The starting design was a nanobody set against a helical face of a YlxR domain-containing protein from Cyanophyceae.

Target sequence: MKTNYRRCLSCRRIAPKSEFLRIIRVHPSKTIQLDQGMGRSAYVCPCASCLKTAQHKNRLGRALKVKIPDDIYDQLWERVKNVS

Starting nanobody: QVQLVESGGGSVQAGGSLRLSCAASGYIDSIFAMAWFRQAPGKGDERVAVIYIIFNVTNYADSVKGRFTISQDNAKNTVYLQMNSLKPEDTALYYCASGDRIRPGVLERNWGQGTQVTVSS

Predicted complex (target, then binder):
């Protein structure tokens, strides 16, 4: 994979990482945050179908190896609303 | 401000069903999400269901998935929780919350007073 390219957790599309929502489990605290931080990361297209799949199938939790707080999903849905 | 009024609670035998309602009034045009929470005696709050109003997308806690259904009627500004196959462990005070704008990490919420659901063996 090219250096700055990532794959959507839901639809598997490959694109520059700037095109995705980024979710980070921050090392070493293991807190979850959006956009910036050092730690394990997952990427999702900023669209309703991809976010729905990621949440419904718990793909974020599996990718980050942690339970994703409800408020993180709420923030992600607000991001998708604002992009539309 | 948003005002929320829950109704539909009561007592039911295990295996039974109830339908809760949450009617919203006030600044309802700003509501982004609505959710149902429950609090059992001696336990913290659990979010059992959420609906993202604009998207009509729903999600559930693992403890109720497949048994509970959240839905909306935008004409009535009301959200419902259909609870089927009820178990004694579903006994709790159920209340709804709305988020008209979400700050990082937290739903900014208005809360109802709640409606009691009691499930007997």
């Amino acid at each position: 994979m090219k250096t700055n390219y990532r794959r959507c957790l839901s639809c598997r599309r490959i694109a520059p990482k700037s095109e995705f929502l980024r979710i980070i489990r921050v090392h070493p605290s293991k807190t979850i945050q959006l956009d910036q931080g050092m730690g394990r990361s997952a990427y999702v297209c900023p669209c309703a179908s991809c976010l729905k799949t990621a949440q419904h199938k718990n793909r974020l939790g599996r990718a980050l190896k942690v339970k994703i707080p409800d408020d993180i999903y709420d923030q992600l849905w607000e991001r998708v609303k604002n992009v539309s | 401000q948003v005002q929320l009024v829950e109704s539909g609670g009561g007592s039911v035998q295990a295996g039974g069903s109830l339908r809760l309602s949450c009617a919203a009034s006030g600044y309802i045009d700003s509501i982004f999400a609505m959710a149902w929470f429950r609090q059992a005696p001696g336990k913290g709050d659990e979010r059992v269901a959420v609906i993202y109003i604009i998207f009509n997308v729903t999600n559930y806690a693992d403890s109720v998935k497949g048994r509970f259904t959240i839905s909306q009627d935008n004409a009535k500004n009301t959200v419902y929780l259909q609870m089927n196959s009820l178990k004694p462990e579903d006994t709790a005070l159920y209340y709804c919350a709305s988020g008209d704008r979400i700050r990082p990490g937290v739903l900014e919420r208005n809360w109802g007073q709640g409606t009691q659901v009691t499930v007997s063996s």

Residues are numbered sequentially along each chain, without an antibody scheme. From the binder's CDR2, Tyr52, Phe55 and Val57 gathered around the target's Trp77, joined by Phe32 of CDR1, while Ile54 lay against the target's Lys81 and Asn59 against its Gln55. Framework Arg47 formed salt bridges with the target's Asp70 and Asp74, and Ile102 of CDR3 rested on its Asp74 and Gln75.

All structures were predicted, and each effect comes from comparing computed interfaces, with nothing measured. Every mutation was made in the binder, on the best design so far, called the parent.

Asn59Gln lengthened an amide that rested against the target's Gln55. The design was predicted to bind worse. Gln59 added a hydrogen bond to that residue, but the binder's Phe32 lost its packing on the target's Trp77, which may have cost more than the bond returned.

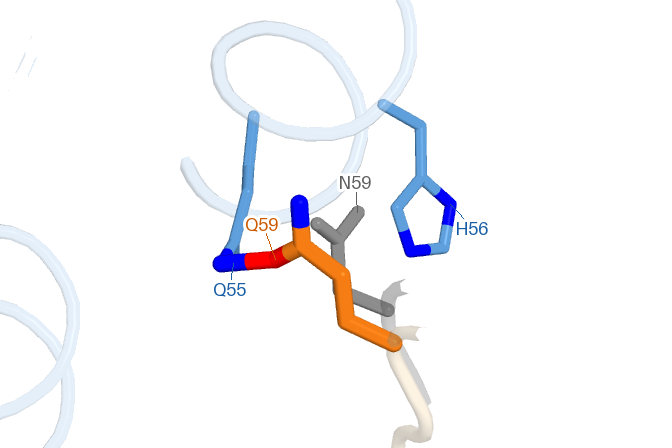
Asn59Gln near the target's Gln55 and His56, with the old side chain in gray, the new one in orange and target residues in blue. Only one of the repeated predictions is pictured each time, with dashes for its possible hydrogen bonds; the text follows the consensus of the predictions, so the two can differ.

Phe55Tyr added a hydroxyl to the ring that lay among the target's Ala48, Trp77, Val80 and Lys81. The calculation strongly disfavored it. Tyr55 hydrogen-bonded to the backbone of Val80 but no longer packed on Lys81. Accommodating a polar group in this largely nonpolar patch probably shifted the ring unfavorably.

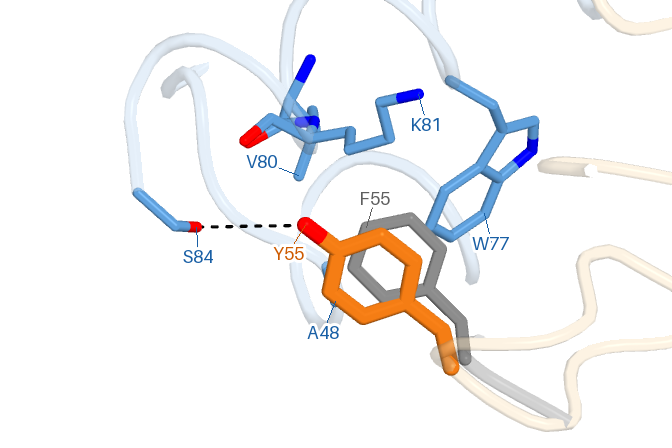
Phe55Tyr among the target's Ala48, Trp77, Val80, Lys81 and Ser84.

Tyr52Ala removed a side chain that hydrogen-bonded to the target's Asp74 and packed on both Asp74 and Trp77. Predicted binding was far worse, and the binder could not be placed with confidence. A methyl group supplies neither the ring surface nor the hydroxyl, so the likely cause was the loss of an anchor.

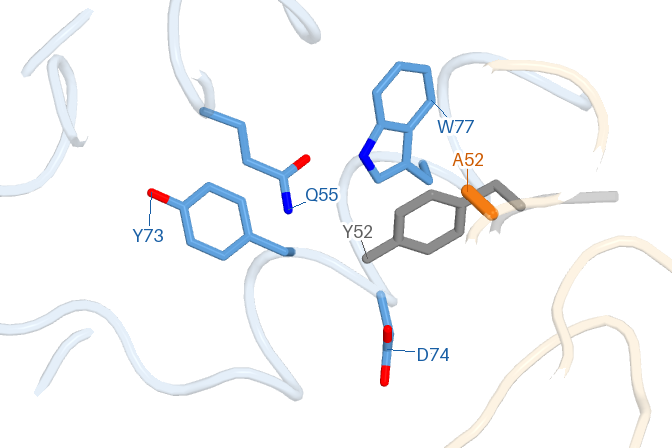
Tyr52Ala beside the target's Gln55, Tyr73, Asp74 and Trp77.

Gly105Asn put a side chain at a CDR3 position that had no steady contact with the target. This design was favored by the calculation and became the parent. Asn105 only grazed the target's Asp71, too little to explain the gain.

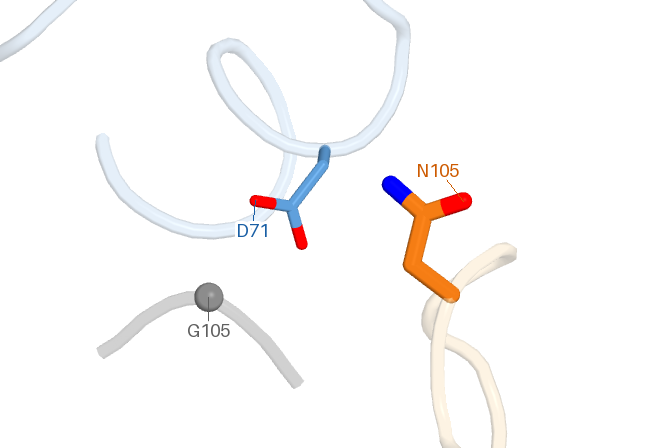
Gly105Asn near the target's Asp71, with the old binder laid onto the new pose.

Phe32Lys and Pro104Tyr came together, replacing a ring that packed on the target's Trp77, Glu78 and Lys81 and a proline that lay on its Asp71. The pair was predicted to bind much worse, and no reliable pose emerged. Either a positive charge near Lys81 or the loss of proline's constraint on CDR3 could have been responsible.

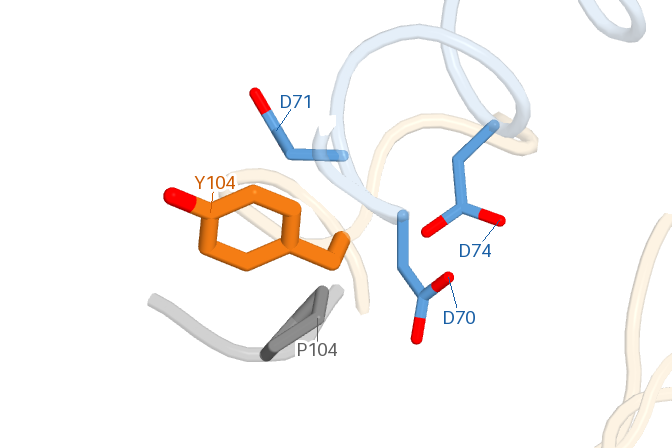
Pro104Tyr near the target's Asp70, Asp71 and Asp74, with the variant laid onto the earlier design's pose.

Arg103Tyr and Pro104Phe made neighboring CDR3 residues aromatic. The arginine had formed a salt bridge with the target's Asp71 and packed on its Asp74, and the proline had touched Asp71. The calculation disfavored the result. Tyr103 settled on the target's Gln75 and Phe104 on Asp74, and the salt bridge was gone. Rings were plausibly a poor trade for a positive charge on this acidic stretch, though the mutations were not separated.

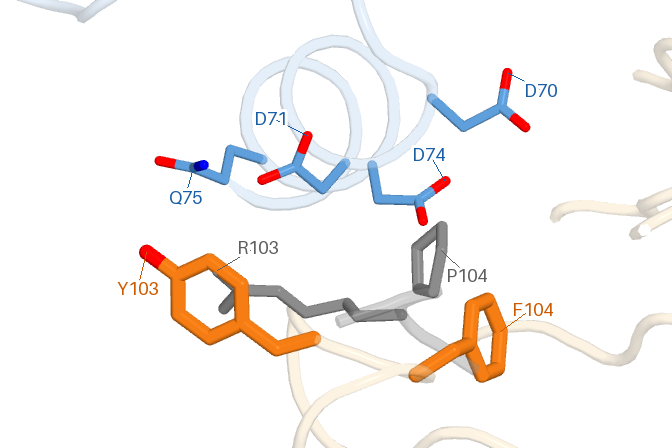
Arg103Tyr and Pro104Phe beside the target's Asp70, Asp71, Asp74 and Gln75.

Tyr52Leu was paired with Asn59Asp. The tyrosine had engaged the target's Asp74 and Trp77, whereas the asparagine only brushed its Gln55, His56 and Asp70 in this parent. The design was predicted to bind far worse and had no dependable placement. Leucine lacks the hydroxyl and the flat ring, which fits the alanine result, but the new negative charge near Asp70 may also have contributed.

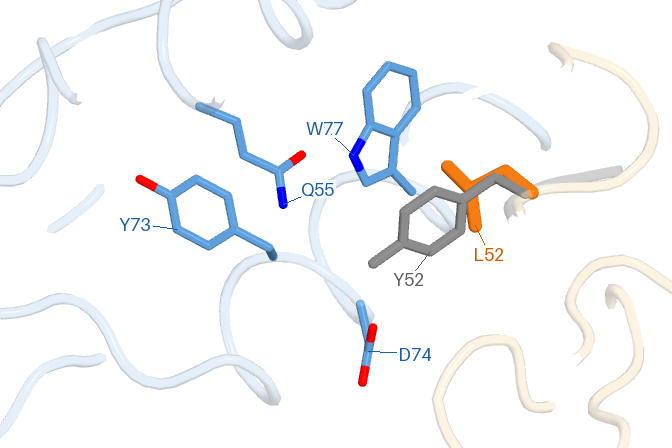
Tyr52Leu near the target's Gln55, Tyr73, Asp74 and Trp77, with the variant laid onto the earlier design's pose.

Tyr52Phe with Phe55Tyr took the hydroxyl from the ring bonded to the target's Asp74 and put one on the ring lying among its Ala48, Trp77, Val80 and Lys81. The calculation heavily disfavored this exchange, leaving the pose uncertain. Phe55Tyr had been very costly alone, so the design said little about Phe52.

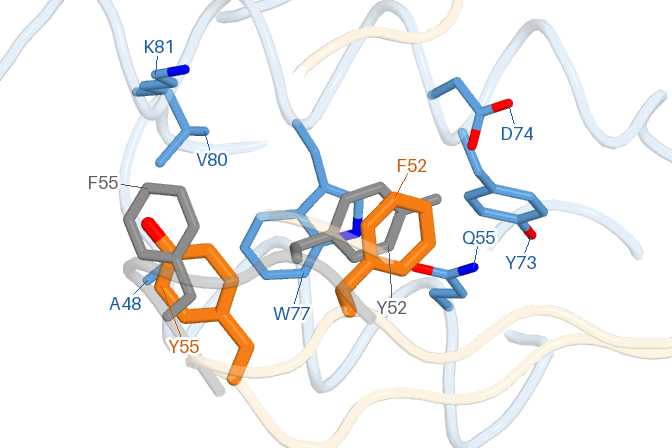
Phe55Tyr and Tyr52Phe with the target's Ala48, Gln55, Tyr73, Asp74, Trp77, Val80 and Lys81.

Ile54Glu and Gly99Leu changed a residue that packed on the target's Lys81 and a CDR3 glycine without steady contact. The design was predicted to bind better, and both mutations were carried forward. Glu54 formed a salt bridge with Lys81, and Leu99 packed on the target's Asp74. CDR3 also rearranged its contacts: Arg103 gave up its bridge to the target's Asp71, while Arg101 gained one to Glu78 and packed on Glu78 and Lys81. Better charge pairing and a reseated loop were both plausible causes, and neither mutation could be credited alone.

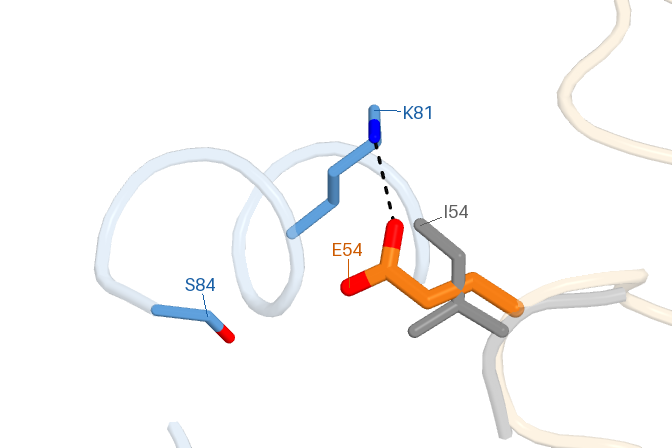
Ile54Glu beside the target's Lys81 and Ser84.

Phe55Leu put a smaller aliphatic side chain in place of the ring touching the target's Ala48, Trp77, Val80 and Lys81. Predicted binding was worse. Leu55 reached only Lys81, the binder's Thr58 lost a backbone hydrogen bond to the target's His56, and Arg101 came off Lys81. New contacts from Asn59 to the target's Gln55 and from Leu107 to its Asp74 apparently could not make up for an underfilled patch.

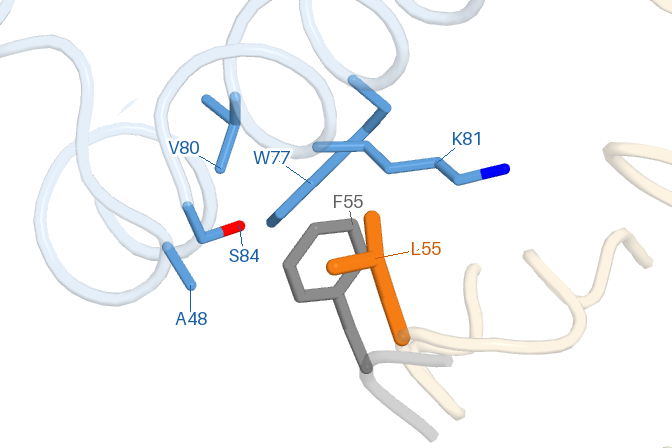
Phe55Leu among the target's Ala48, Trp77, Val80, Lys81 and Ser84.

Phe55Ile replaced the same ring, together with Arg101Met. The arginine had packed on the target's Glu78 and Lys81, with a salt bridge to Glu78 and a hydrogen bond to Asn82. The calculation disfavored the pair by a wide margin. Ile55 touched only the target's Trp77, and Met101 kept only packing on Glu78. Although Glu54 gained packing on Lys81, the binder's Thr58, Asn105 and Leu107 each lost a contact. Reduced nonpolar coverage and lost polar bonds probably both mattered.

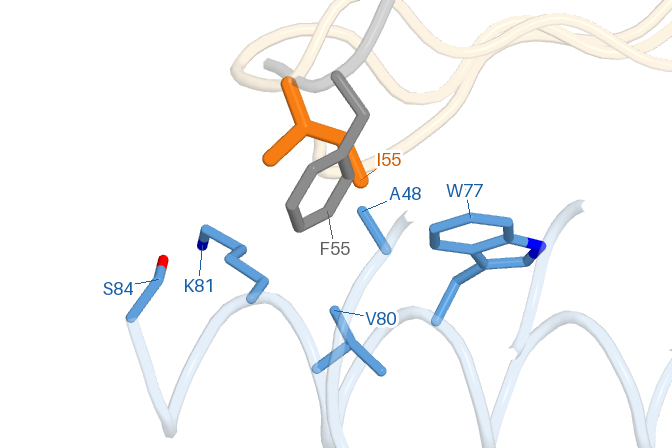
Phe55Ile among the target's Ala48, Trp77, Val80, Lys81 and Ser84.

Asn105Gly restored the original glycine where the asparagine now made a backbone hydrogen bond to the target's Glu78 and a hydrogen bond to its Arg79. Predicted binding was essentially unchanged, and the parent stayed. Gly105 kept the backbone bond, suggesting that the side chain had become dispensable.

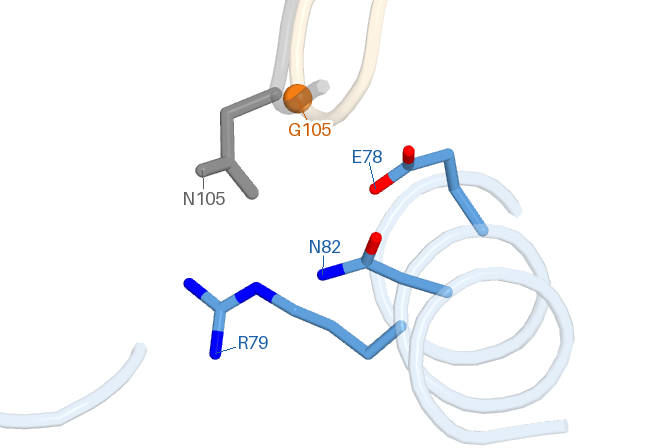
Asn105Gly near the target's Glu78, Arg79 and Asn82.

Ala33Ser, at a CDR1 position with no steady target contact, was then combined with Asn105Gly, which again removed the asparagine bonded to the target's Glu78 and Arg79. The calculation favored this design, and it became the parent. Gly105 retained the backbone bond to Glu78, and Ser33 made no steady contact. Since the reversion alone had been neutral, the gain pointed to Ser33, at least alongside Gly105, but the contacts did not explain it.

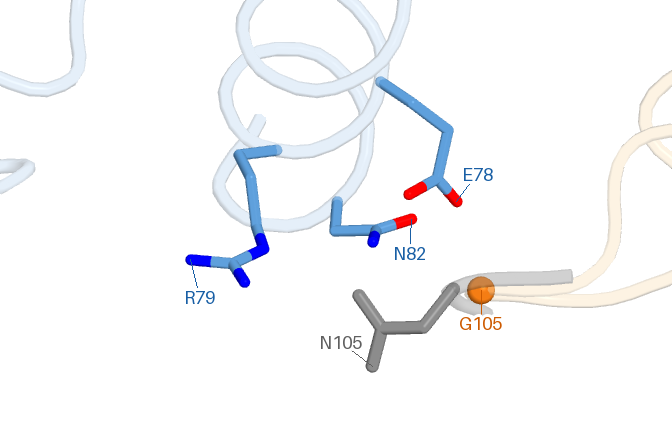
Asn105Gly, made here with Ala33Ser, near the target's Glu78, Arg79 and Asn82.

Phe55Ile and Pro104Ile altered the ring on the target's Ala48, Trp77, Val80 and Lys81 and a proline that by now only skimmed its Glu78 and Asn82. The design was predicted to bind much worse. Ile104 stayed just as peripheral, while Ile55 held only Trp77. The binder's Val57 also left the target's Lys52, and Arg101 left Lys81. The contacts made position 55 the likelier cause.

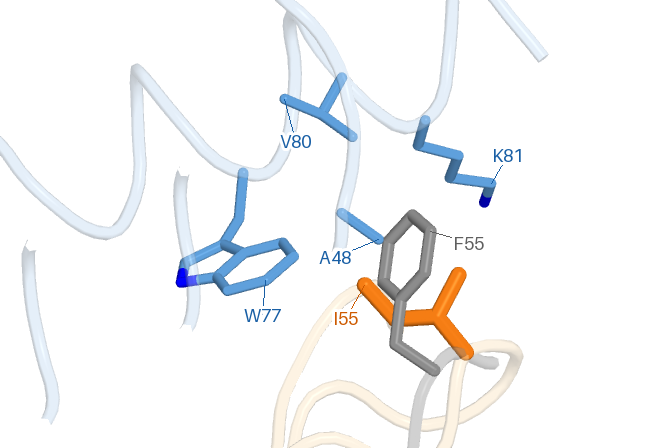
Phe55Ile beside the target's Ala48, Trp77, Val80 and Lys81.

Phe55Trp enlarged the ring facing the target's Ala48, Trp77, Val80 and Lys81. The calculation rated it about level with the parent, which was kept. Trp55 preserved the same contacts. The patch thus seemed to have room for a larger ring, implying that tyrosine's difficulty had been its hydroxyl rather than its size.

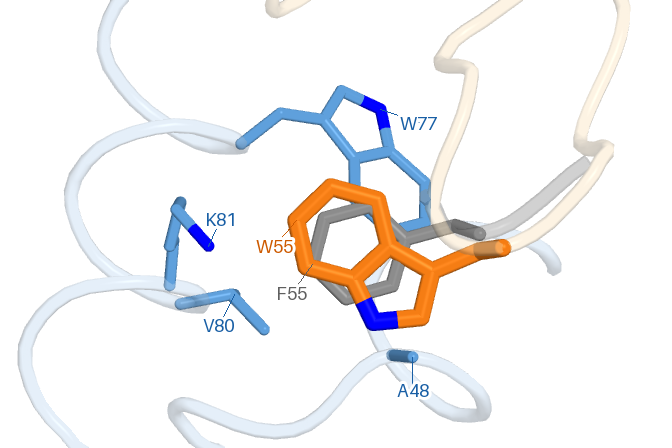
Phe55Trp among the target's Ala48, Trp77, Val80 and Lys81.

Arg103Ser and Glu108Lys changed an arginine that now only grazed the target's Glu78 and a glutamate without steady contact. They made no appreciable difference to predicted binding and were not retained. Ser103 also just brushed Glu78, and Lys108 found no steady partner, so both positions probably lay outside the working interface.

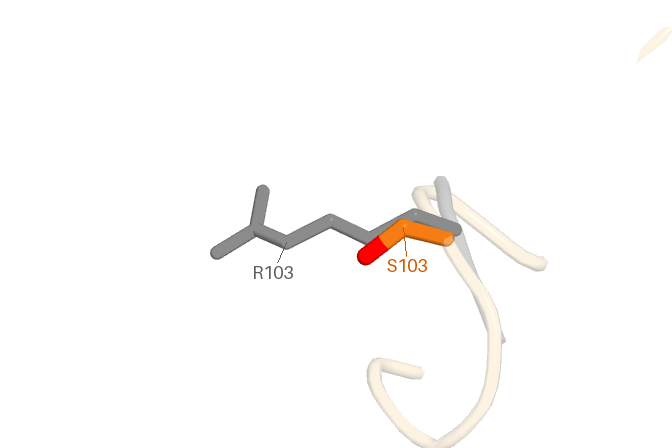
Arg103Ser, with no target residue close enough to be drawn.

Phe32Ile and Pro104Gln replaced the CDR1 ring on the target's Trp77, Glu78 and Lys81 and the proline at the fringe of its Glu78 and Asn82. This combination was disfavored by the calculation. Ile32 kept Glu78 and Lys81 but missed Trp77, and Gln104 hardly reached Glu78. Lost packing on the tryptophan was a reasonable explanation, although an effect on CDR3 could not be excluded.

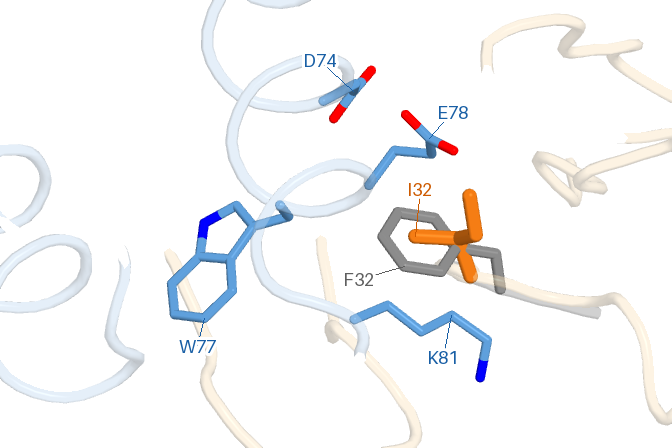
Phe32Ile beside the target's Asp74, Trp77, Glu78 and Lys81.

Phe55Ile was next paired with Gly105Ser, changing the ring on the target's Ala48, Trp77, Val80 and Lys81 and the glycine whose backbone bonded to its Glu78. Predicted binding fell sharply. Ser105 kept the backbone bond, but Ile55 again touched only Trp77, and the binder's Arg101 lost its packing on Glu78. Isoleucine was never tried alone here, yet a large loss with each different partner suggested that its short, branched side chain could not span the patch.

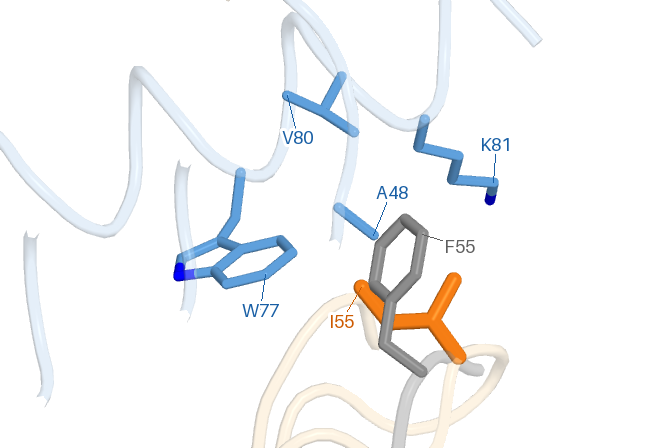
Phe55Ile against the target's Ala48, Trp77, Val80 and Lys81.

Tyr52Phe and Gly105Arg changed the tyrosine engaging the target's Asp74 and Trp77 and the glycine bonded to its Glu78. The design was predicted to bind worse. Phe52 stayed on Trp77 but lost Asp74 altogether. Arg105 kept the backbone bond and formed a salt bridge with the target's Asp35, but it also lay against the like-charged Arg79. The missing hydroxyl, the repulsion or both may have been responsible.

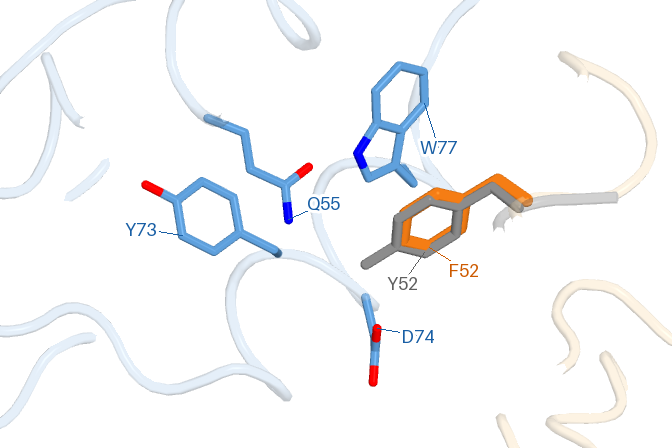
Tyr52Phe near the target's Gln55, Tyr73, Asp74 and Trp77.

The best design overall carried Ala33Ser, Ile54Glu and Gly99Leu, with position 105 back at glycine. It was predicted to bind far better than the start, and its interface was modelled with confidence.

Final nanobody: QVQLVESGGGSVQAGGSLRLSCAASGYIDSIFSMAWFRQAPGKGDERVAVIYIEFNVTNYADSVKGRFTISQDNAKNTVYLQMNSLKPEDTALYYCASLDRIRPGVLERNWGQGTQVTVSS

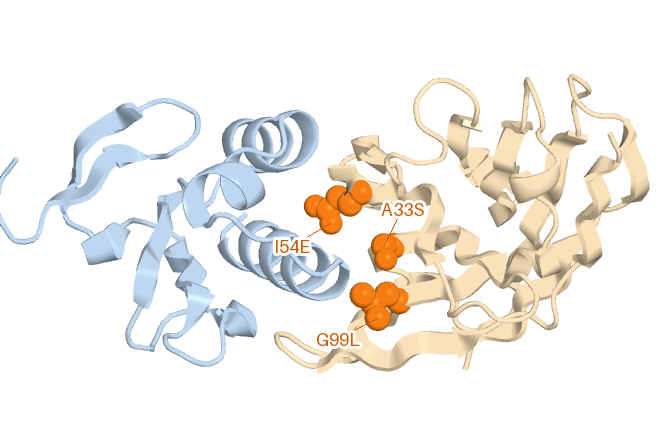
The final complex, with the target in pale blue, the binder in pale orange and the side chains that differ from the start as orange spheres.

On this target, the predictions favor aromatic packing around Trp77, bordered by complementary charges. Binder position 55 needs phenylalanine or tryptophan to cover the target's Ala48, Trp77, Val80 and Lys81. Position 52 is best left as tyrosine, which combines packing on Trp77 with a hydrogen bond to Asp74. Phe32 also appears worth keeping, though it was only changed alongside another residue.

Around that core, the favored design pairs the binder's Glu54 with the target's Lys81, Arg101 with Glu78, Arg47 with Asp70 and Asp74, and Arg109 with Asp74. It also has Leu99 packed on Asp74 and Ser33 away from direct contact. Position 105 binds through its backbone, for which glycine suffices, while positions 103 and 108 appear tolerant in the final pose. The calculations argue against tyrosine or aliphatic residues at 55, against removing the ring or hydroxyl at 52, and against gaining a hydrogen bond at the expense of packing on the target's Trp77 or Lys81.